# Designing a minibinder against Dictyostelium profilin

The target is profilin from Dictyostelium.

Target sequence: MVAINEAFIKTNILDQNVNYIDACIIGAPEKICLGKSNNFQISNEEVKKVTEVFTLFRDAPIVIGGKSYTRTKSTASYIIAKHDTTGIALFQNNMGLIAIARYLDGTIEQENILKTLQHTILKALA

Starting binder sequence: MSLAERAEKALDKVEKDPSAIAEYKDDLIEMLEKEGFPGFDPEMIVYMANEPKIRKRVIDFLKQ

The two are predicted to dock like this:
Amino acid sequence: MVAINEAFIKTNILDQNVNYIDACIIGAPEKICLGKSNNFQISNEEVKKVTEVFTLFRDAPIVIGGKSYTRTKSTASYIIAKHDTTGIALFQNNMGLIAIARYLDGTIEQENILKTLQHTILKALA
Amino acid sequence: MSLAERAEKALDKVEKDPSAIAEYKDDLIEMLEKEGFPGFDPEMIVYMANEPKIRKRVIDFLKQ
Repeated sequence: MVAINEAFIKTNILDQNVNYIDACIIGAPEKICLGKSNNFQISNEEVKKVTEVFTLFRDAPIVIGGKSYTRTKSTASYIIAKHDTTGIALFQNNMGLIAIARYLDGTIEQENILKTLQHTILKALA
Repeated sequence: MSLAERAEKALDKVEKDPSAIAEYKDDLIEMLEKEGFPGFDPEMIVYMANEPKIRKRVIDFLKQ
């Protein structure tokens, strides 16, 4: 697995659109943040809960950085949610990686967000 | 032939000749989605075929 550090997050997520705010990648089996952009705020307790949002409590809000995001789309592999003007997207694969990105809501097409996250966690397998 | 063997043979052909993706894409995308790798498109499959470490991890997962 490549080093999932700030530079990896910047190159593969933040640089893809100026309207991305910050991002991270979670290891679901380990329940840890594997890497994040400098400004991404997520507590250890929030990381643990994020590993459960795709199977348990599918209608519950997503709490990250102490902010509660209301889901507008929720599937087994991805979630789209928002809080005020901030959107958040989560994407997971079966190899235990979850990519999370925050962005200015309504400014990036959802299909492009999901492709960006999917490509990022595929590249993280290197 | 197992799923992993089918995937590996298809990826070998795509690595050697990217135009072969047209023959295998629908089967590979469907198989990958069913096995928990949703959202692949042909470009990602060609990329994976040419990335030995990524390819090995995915193939090893399919062997489970």

All structures and effects described here are computed predictions of the binding interface, not measurements.

## Step 1: M44L

Problem: What happens when M44L puts a branched leucine into the binder's third helix?

Solution: Predicted affinity decreases. Neither the starting binder nor this variant has a reliable placement on profilin, so no contact can explain the loss. The starting sequence remains the working design.

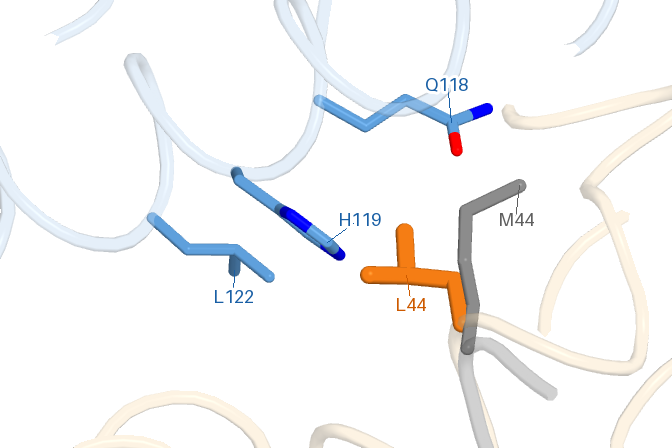
M44L beside target Gln118, His119 and Leu122, with the old binder overlaid on the new pose (old side chain gray, new orange, target residues blue). These views use one predicted model apiece and draw its polar contacts as dashes; the text follows the consensus of the predictions, so the two can differ.

## Step 2: R57Y

Problem: How does the binder respond to R57Y, an aromatic ring in place of a positive charge on helix 4?

Solution: The result is a predicted loss. The binding pose is uncertain with either side chain, leaving the cause unknown. Arg57 stays.

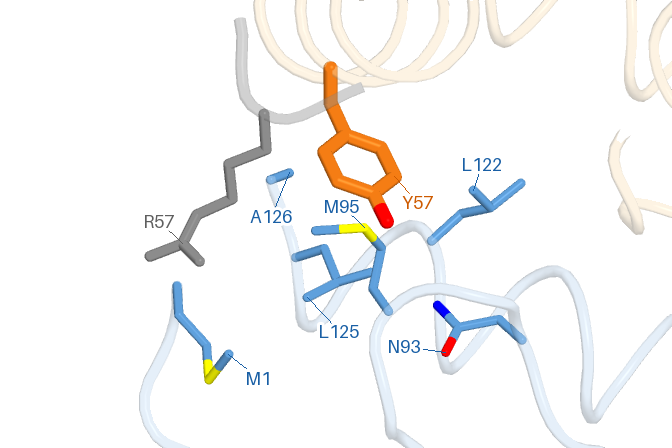
R57Y with target Met1, Asn93, Met95, Leu122, Leu125 and Ala126.

## Step 3: D41T

Problem: D41T removes a negative charge from the binder's loop before helix 3. What follows?

Solution: Predicted affinity falls. Threonine can still form hydrogen bonds, but the complex remains too uncertain to assign partners to either residue. The working design keeps Asp41.

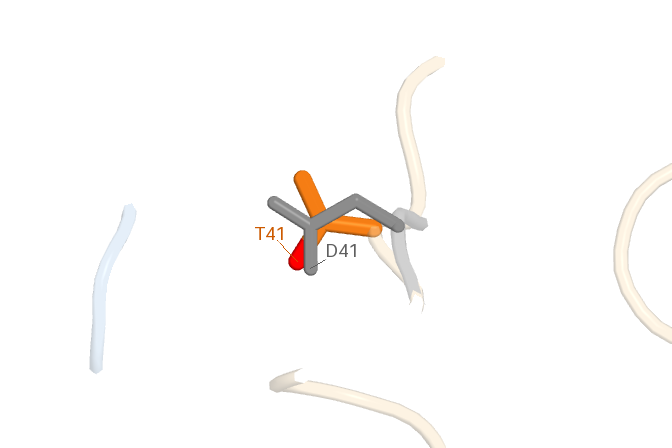
D41T, with the old binder overlaid on the new pose and no target residue near enough to draw.

## Step 4: R57M

Problem: What does R57M do, keeping a long, flexible side chain on helix 4 while removing its charge?

Solution: It gives a predicted loss and is discarded. Both replacements for the binder's Arg57 lack its charge, which may matter, but without a dependable pose that is only a guess.

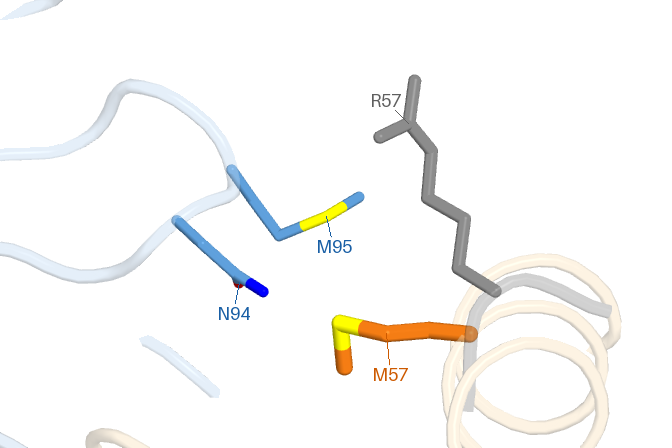
R57M near target Asn94 and Met95, with the old binder overlaid on the new pose.

## Step 5: E35Q/Y47F

Problem: E35Q/Y47F neutralizes an acid on the binder's helix 2 and removes a hydroxyl from helix 3. How does the pair fare?

Solution: Predicted affinity increases greatly, and this becomes the working design. A credible pose now appears. The binder's Gln35 forms a backbone-to-backbone hydrogen bond with target Asn94 and rests against Met95, while the binder's Phe47 lies on target Leu122 and Lys123.

Both changes reduce polarity beside a hydrophobic target residue, plausibly making these surfaces easier to bury. Because they arrive together, neither can take the credit alone.

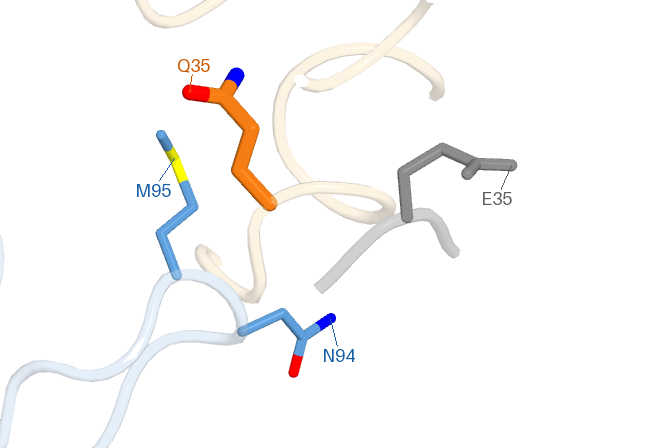
E35Q beside target Asn94 and Met95, with the old binder overlaid on the new pose.

## Step 6: M44L

Problem: What does M44L do to helix 3 now that the binder carries Gln35 and Phe47?

Solution: It brings a large predicted loss, so Met44 stays. Leucine touches target His119 and Leu122 just as methionine does, and the binder's Met48 even gains contact with Leu122. The contacts therefore do not explain the drop. Methionine's longer, unbranched chain may simply follow this surface better.

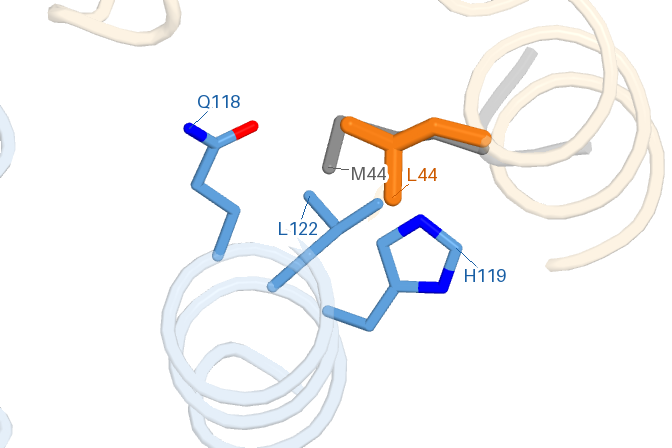
M44L against target Gln118, His119 and Leu122.

## Step 7: I54K/F61L

Problem: How does helix 4 of the binder take I54K/F61L, which adds a charge and removes a ring?

Solution: Predicted affinity drops sharply, and the pair is dropped. In the working design, Ile54 nestles against target Leu122, Leu125 and Ala126, and Phe61 covers target Asn94 and Met95. The variant has no trustworthy pose. Burying lysine in a nonpolar patch is probably costly, and leucine offers less surface than phenylalanine, but their effects cannot be separated.

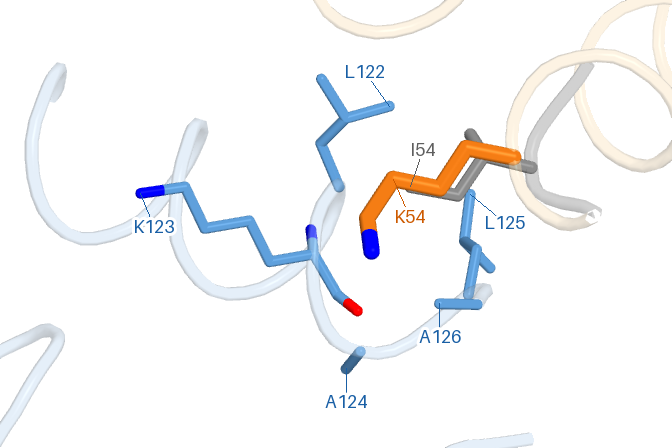
I54K near target Leu122, Lys123, Ala124, Leu125 and Ala126, with the variant overlaid on the earlier design's pose.

## Step 8: E43Q

Problem: E43Q turns an acid on the binder's helix 3 into an amide of similar size. What is the effect?

Solution: A predicted loss follows, and Glu43 is retained. Both side chains only graze target His119, so direct contacts say little. The negative charge may be useful at a distance, since this target helix carries Lys115 and Lys123.

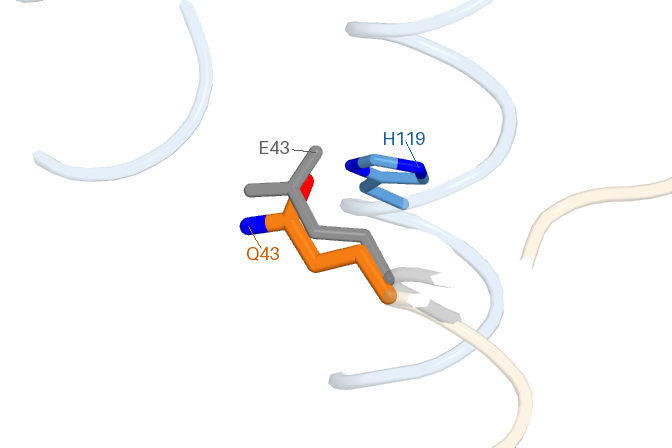
E43Q beside target His119.

## Step 9: F40Q/E43N

Problem: What comes of F40Q/E43N, which places amides in the binder's loop and in the helix 3 that follows it?

Solution: The predicted loss is large, and the working design is unchanged. Binder position 40 has no consistent target contact with either residue. Asn43 loses glutamate's faint touch on target His119, and the binder's Gln35 slips off target Met95.

Losing the charge at 43 could contribute, as in step 8. Phe40 might also support the loop from within the binder, although this pair cannot establish that.

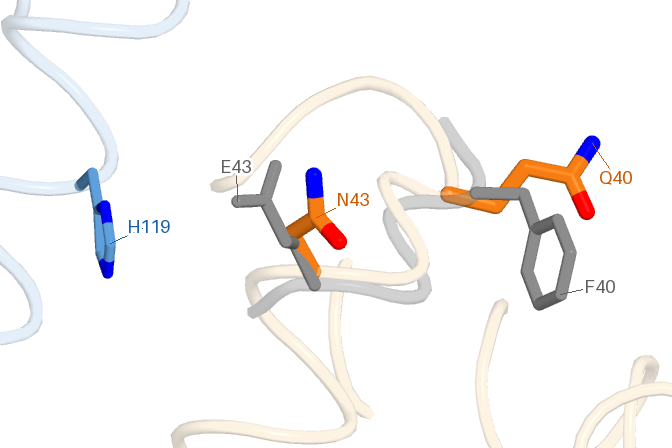
F40Q/E43N with target His119.

## Step 10: F47K/K53P

Problem: F47K/K53P puts lysine on the binder's helix 3 and proline on helix 4. Which way does the prediction move?

Solution: Predicted affinity decreases steeply, so neither change is kept. Beforehand, Phe47 leans on target Leu122 and Lys123, and Lys53 on target Ala126. Afterwards, the binder cannot be placed reliably. Lys47 would replace a nonpolar ring with a positive charge near target Lys123, while proline could distort helix 4. Either might be responsible.

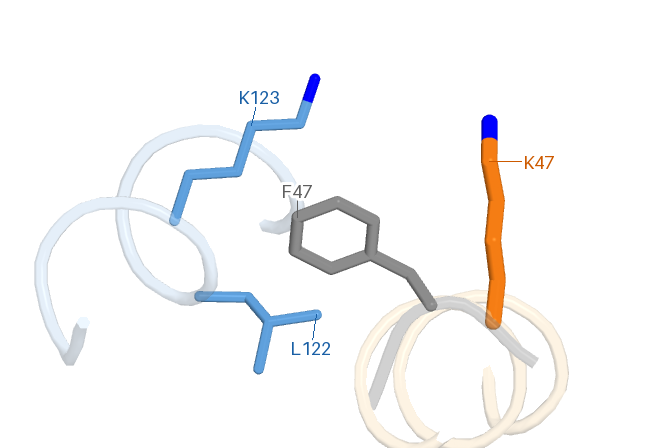
F47K near target Leu122 and Lys123, with the variant overlaid on the earlier design's pose.

## Step 11: F61Y

Problem: How much difference does F61Y make, adding one hydroxyl to a ring on the binder's helix 4?

Solution: It causes a large predicted loss, and Phe61 stays. Tyrosine still sits against target Asn94 and Met95, but the binder's Gln35 loses its contact with Met95. Since both binder positions share that partner, the hydroxyl may crowd the site or bring polarity where it is poorly accommodated.

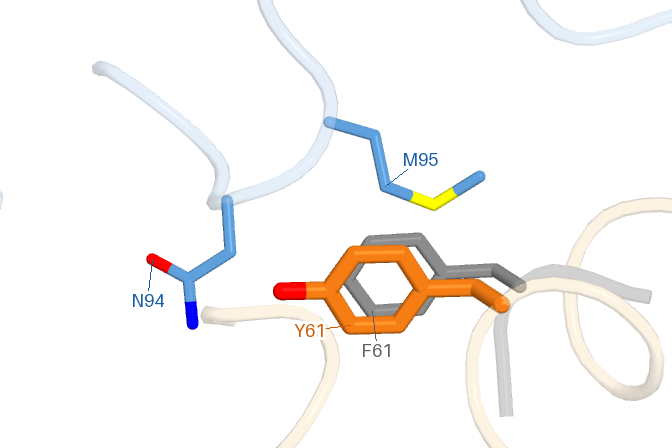
F61Y against target Asn94 and Met95.

## Step 12: V58S

Problem: What happens when V58S trades a hydrophobic residue on the binder's helix 4 for a small polar one?

Solution: Predicted affinity increases, and Ser58 joins the working design. Valine has no lasting contact with profilin, and serine only brushes target Leu125. That seems too little to explain the gain. A smaller side chain may let neighboring residues settle more comfortably against the target.

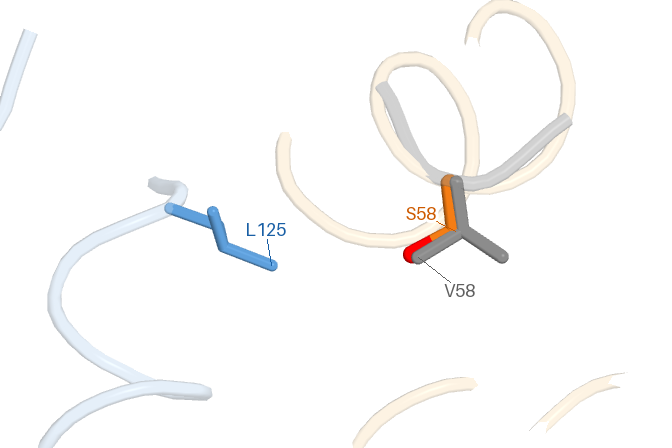
V58S beside target Leu125.

## Step 13: M44E/E51N

Problem: M44E/E51N adds an acid to the binder's helix 3 and removes one from the next loop. How does that exchange turn out?

Solution: The outcome is a large predicted loss, and both changes are set aside. In the current working design, Met44 spans target Gln118, His119 and Leu122. Glu44 keeps the last two and hydrogen-bonds to His119, but the binder's Asp41 loses its own bond to that histidine.

Asn51 lightly touches target Ala126, whereas Glu51 has no regular partner, and the binder's Phe37 picks up target Leu125. These additions evidently do not compensate. A charge pressed against Leu122 is a plausible cost, though M44E is not tested alone.

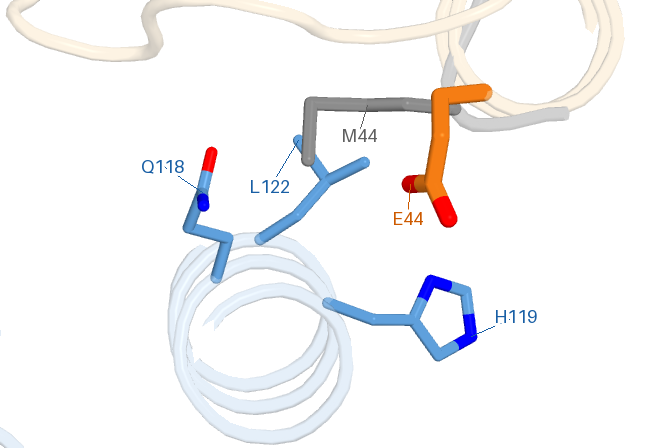
M44E against target Gln118, His119 and Leu122.

## Step 14: Q35L

Problem: What does Q35L do, replacing an amide on the binder's helix 2 with a hydrocarbon side chain?

Solution: It yields a predicted gain, and Leu35 enters the working design. The backbone hydrogen bond to target Asn94 persists, as it needs no particular side chain, and so does the contact with target Met95. With the partners unchanged, the likely benefit is chemical: leucine suits a nonpolar methionine and avoids burying a polar amide.

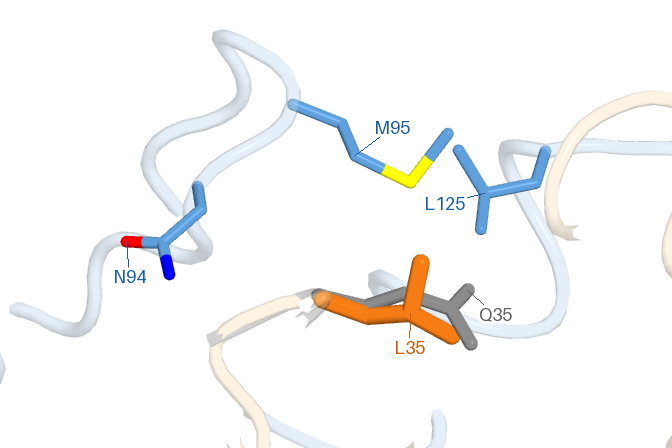
Q35L with target Asn94, Met95 and Leu125.

## Step 15: L35Y/F61M

Problem: L35Y/F61M adds a ring to the binder's helix 2 and takes one from helix 4. What is the result?

Solution: Predicted affinity decreases greatly, so Leu35 and Phe61 remain. Both residues normally meet target Asn94 and Met95, but the variant's pose is uncertain. Tyrosine may be too bulky or polar at 35, or methionine may fail to replace the flat ring at 61. The pair does not tell us which.

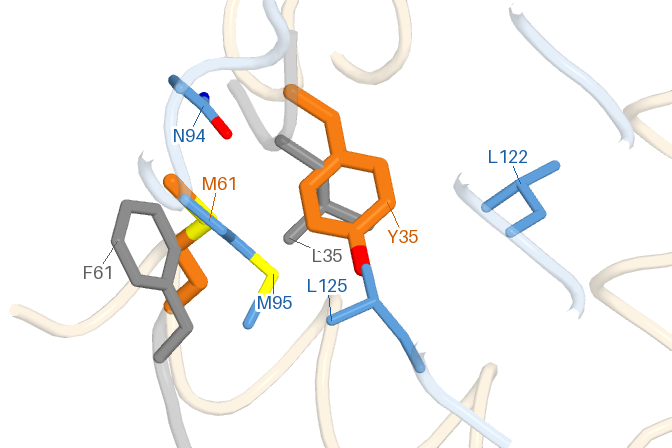
L35Y/F61M with target Asn94, Met95, Leu122 and Leu125.

## Step 16: P38V

Problem: How does P38V, which frees the backbone from proline's ring, affect the binder's loop after helix 2?

Solution: Predicted affinity is essentially unchanged, and the working design keeps Pro38. Proline rests on target Phe91, whereas Val38 instead makes a backbone hydrogen bond to target Gln118. The lost packing and the new bond may roughly cancel.

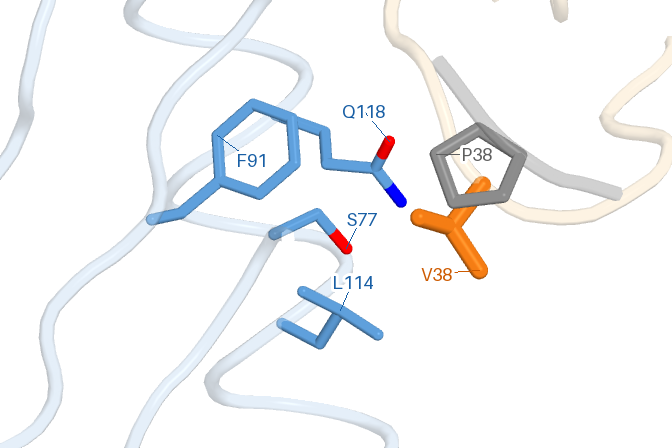
P38V with target Ser77, Phe91, Leu114 and Gln118.

## What this target wants from a binder

The best design is the one from step 14, carrying E35L/Y47F/V58S. It shows a large predicted gain over the start and a confidently modelled interface.

Final binder sequence: MSLAERAEKALDKVEKDPSAIAEYKDDLIEMLEKLGFPGFDPEMIVFMANEPKIRKRSIDFLKQ

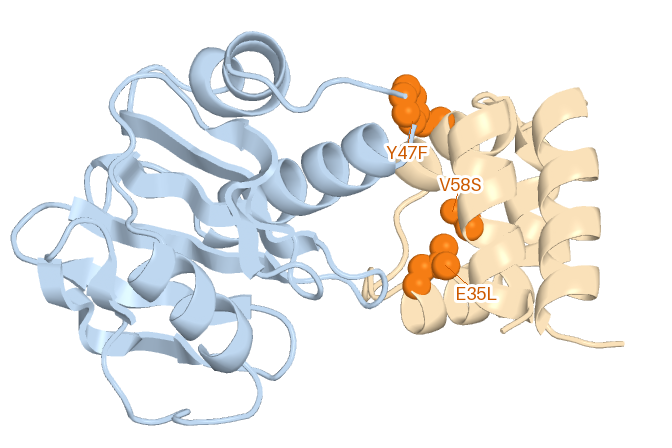
The whole final complex, with profilin pale blue, the binder pale orange and the side chains that differ from the start as orange spheres.

The predictions favor nonpolar coverage of profilin's C-terminal helix. The binder's Phe37, Met44, Phe47 and Ile54 all meet target Leu122. Phe37 also reaches target Phe91, Asn93, Gln118 and Ile121, while Ile54 extends to Leu125 and Ala126. At a second patch, target Asn94 and Met95, the favored binder residues are leucine at 35 and phenylalanine at 61.

Polar contacts complete the modelled interface. The binder's Asp41 hydrogen-bonds to target His119, and its Glu43 forms a salt bridge with target Lys115, consistent with the preference for an acid at 43. Binder Arg57 bonds to the backbone of target Leu125, and the backbones of binder residues 34 and 35 engage target Asn94. Serine is favored over valine at binder position 58, while 38 accepts proline or valine.

The predictions argue against leucine at binder position 44, tyrosine at 61 and a neutral side chain at 43, even though the immediate contacts can look the same. They also suggest keeping charges out of 44, 47 and 54 and proline out of helix 4, though that evidence comes only from paired changes.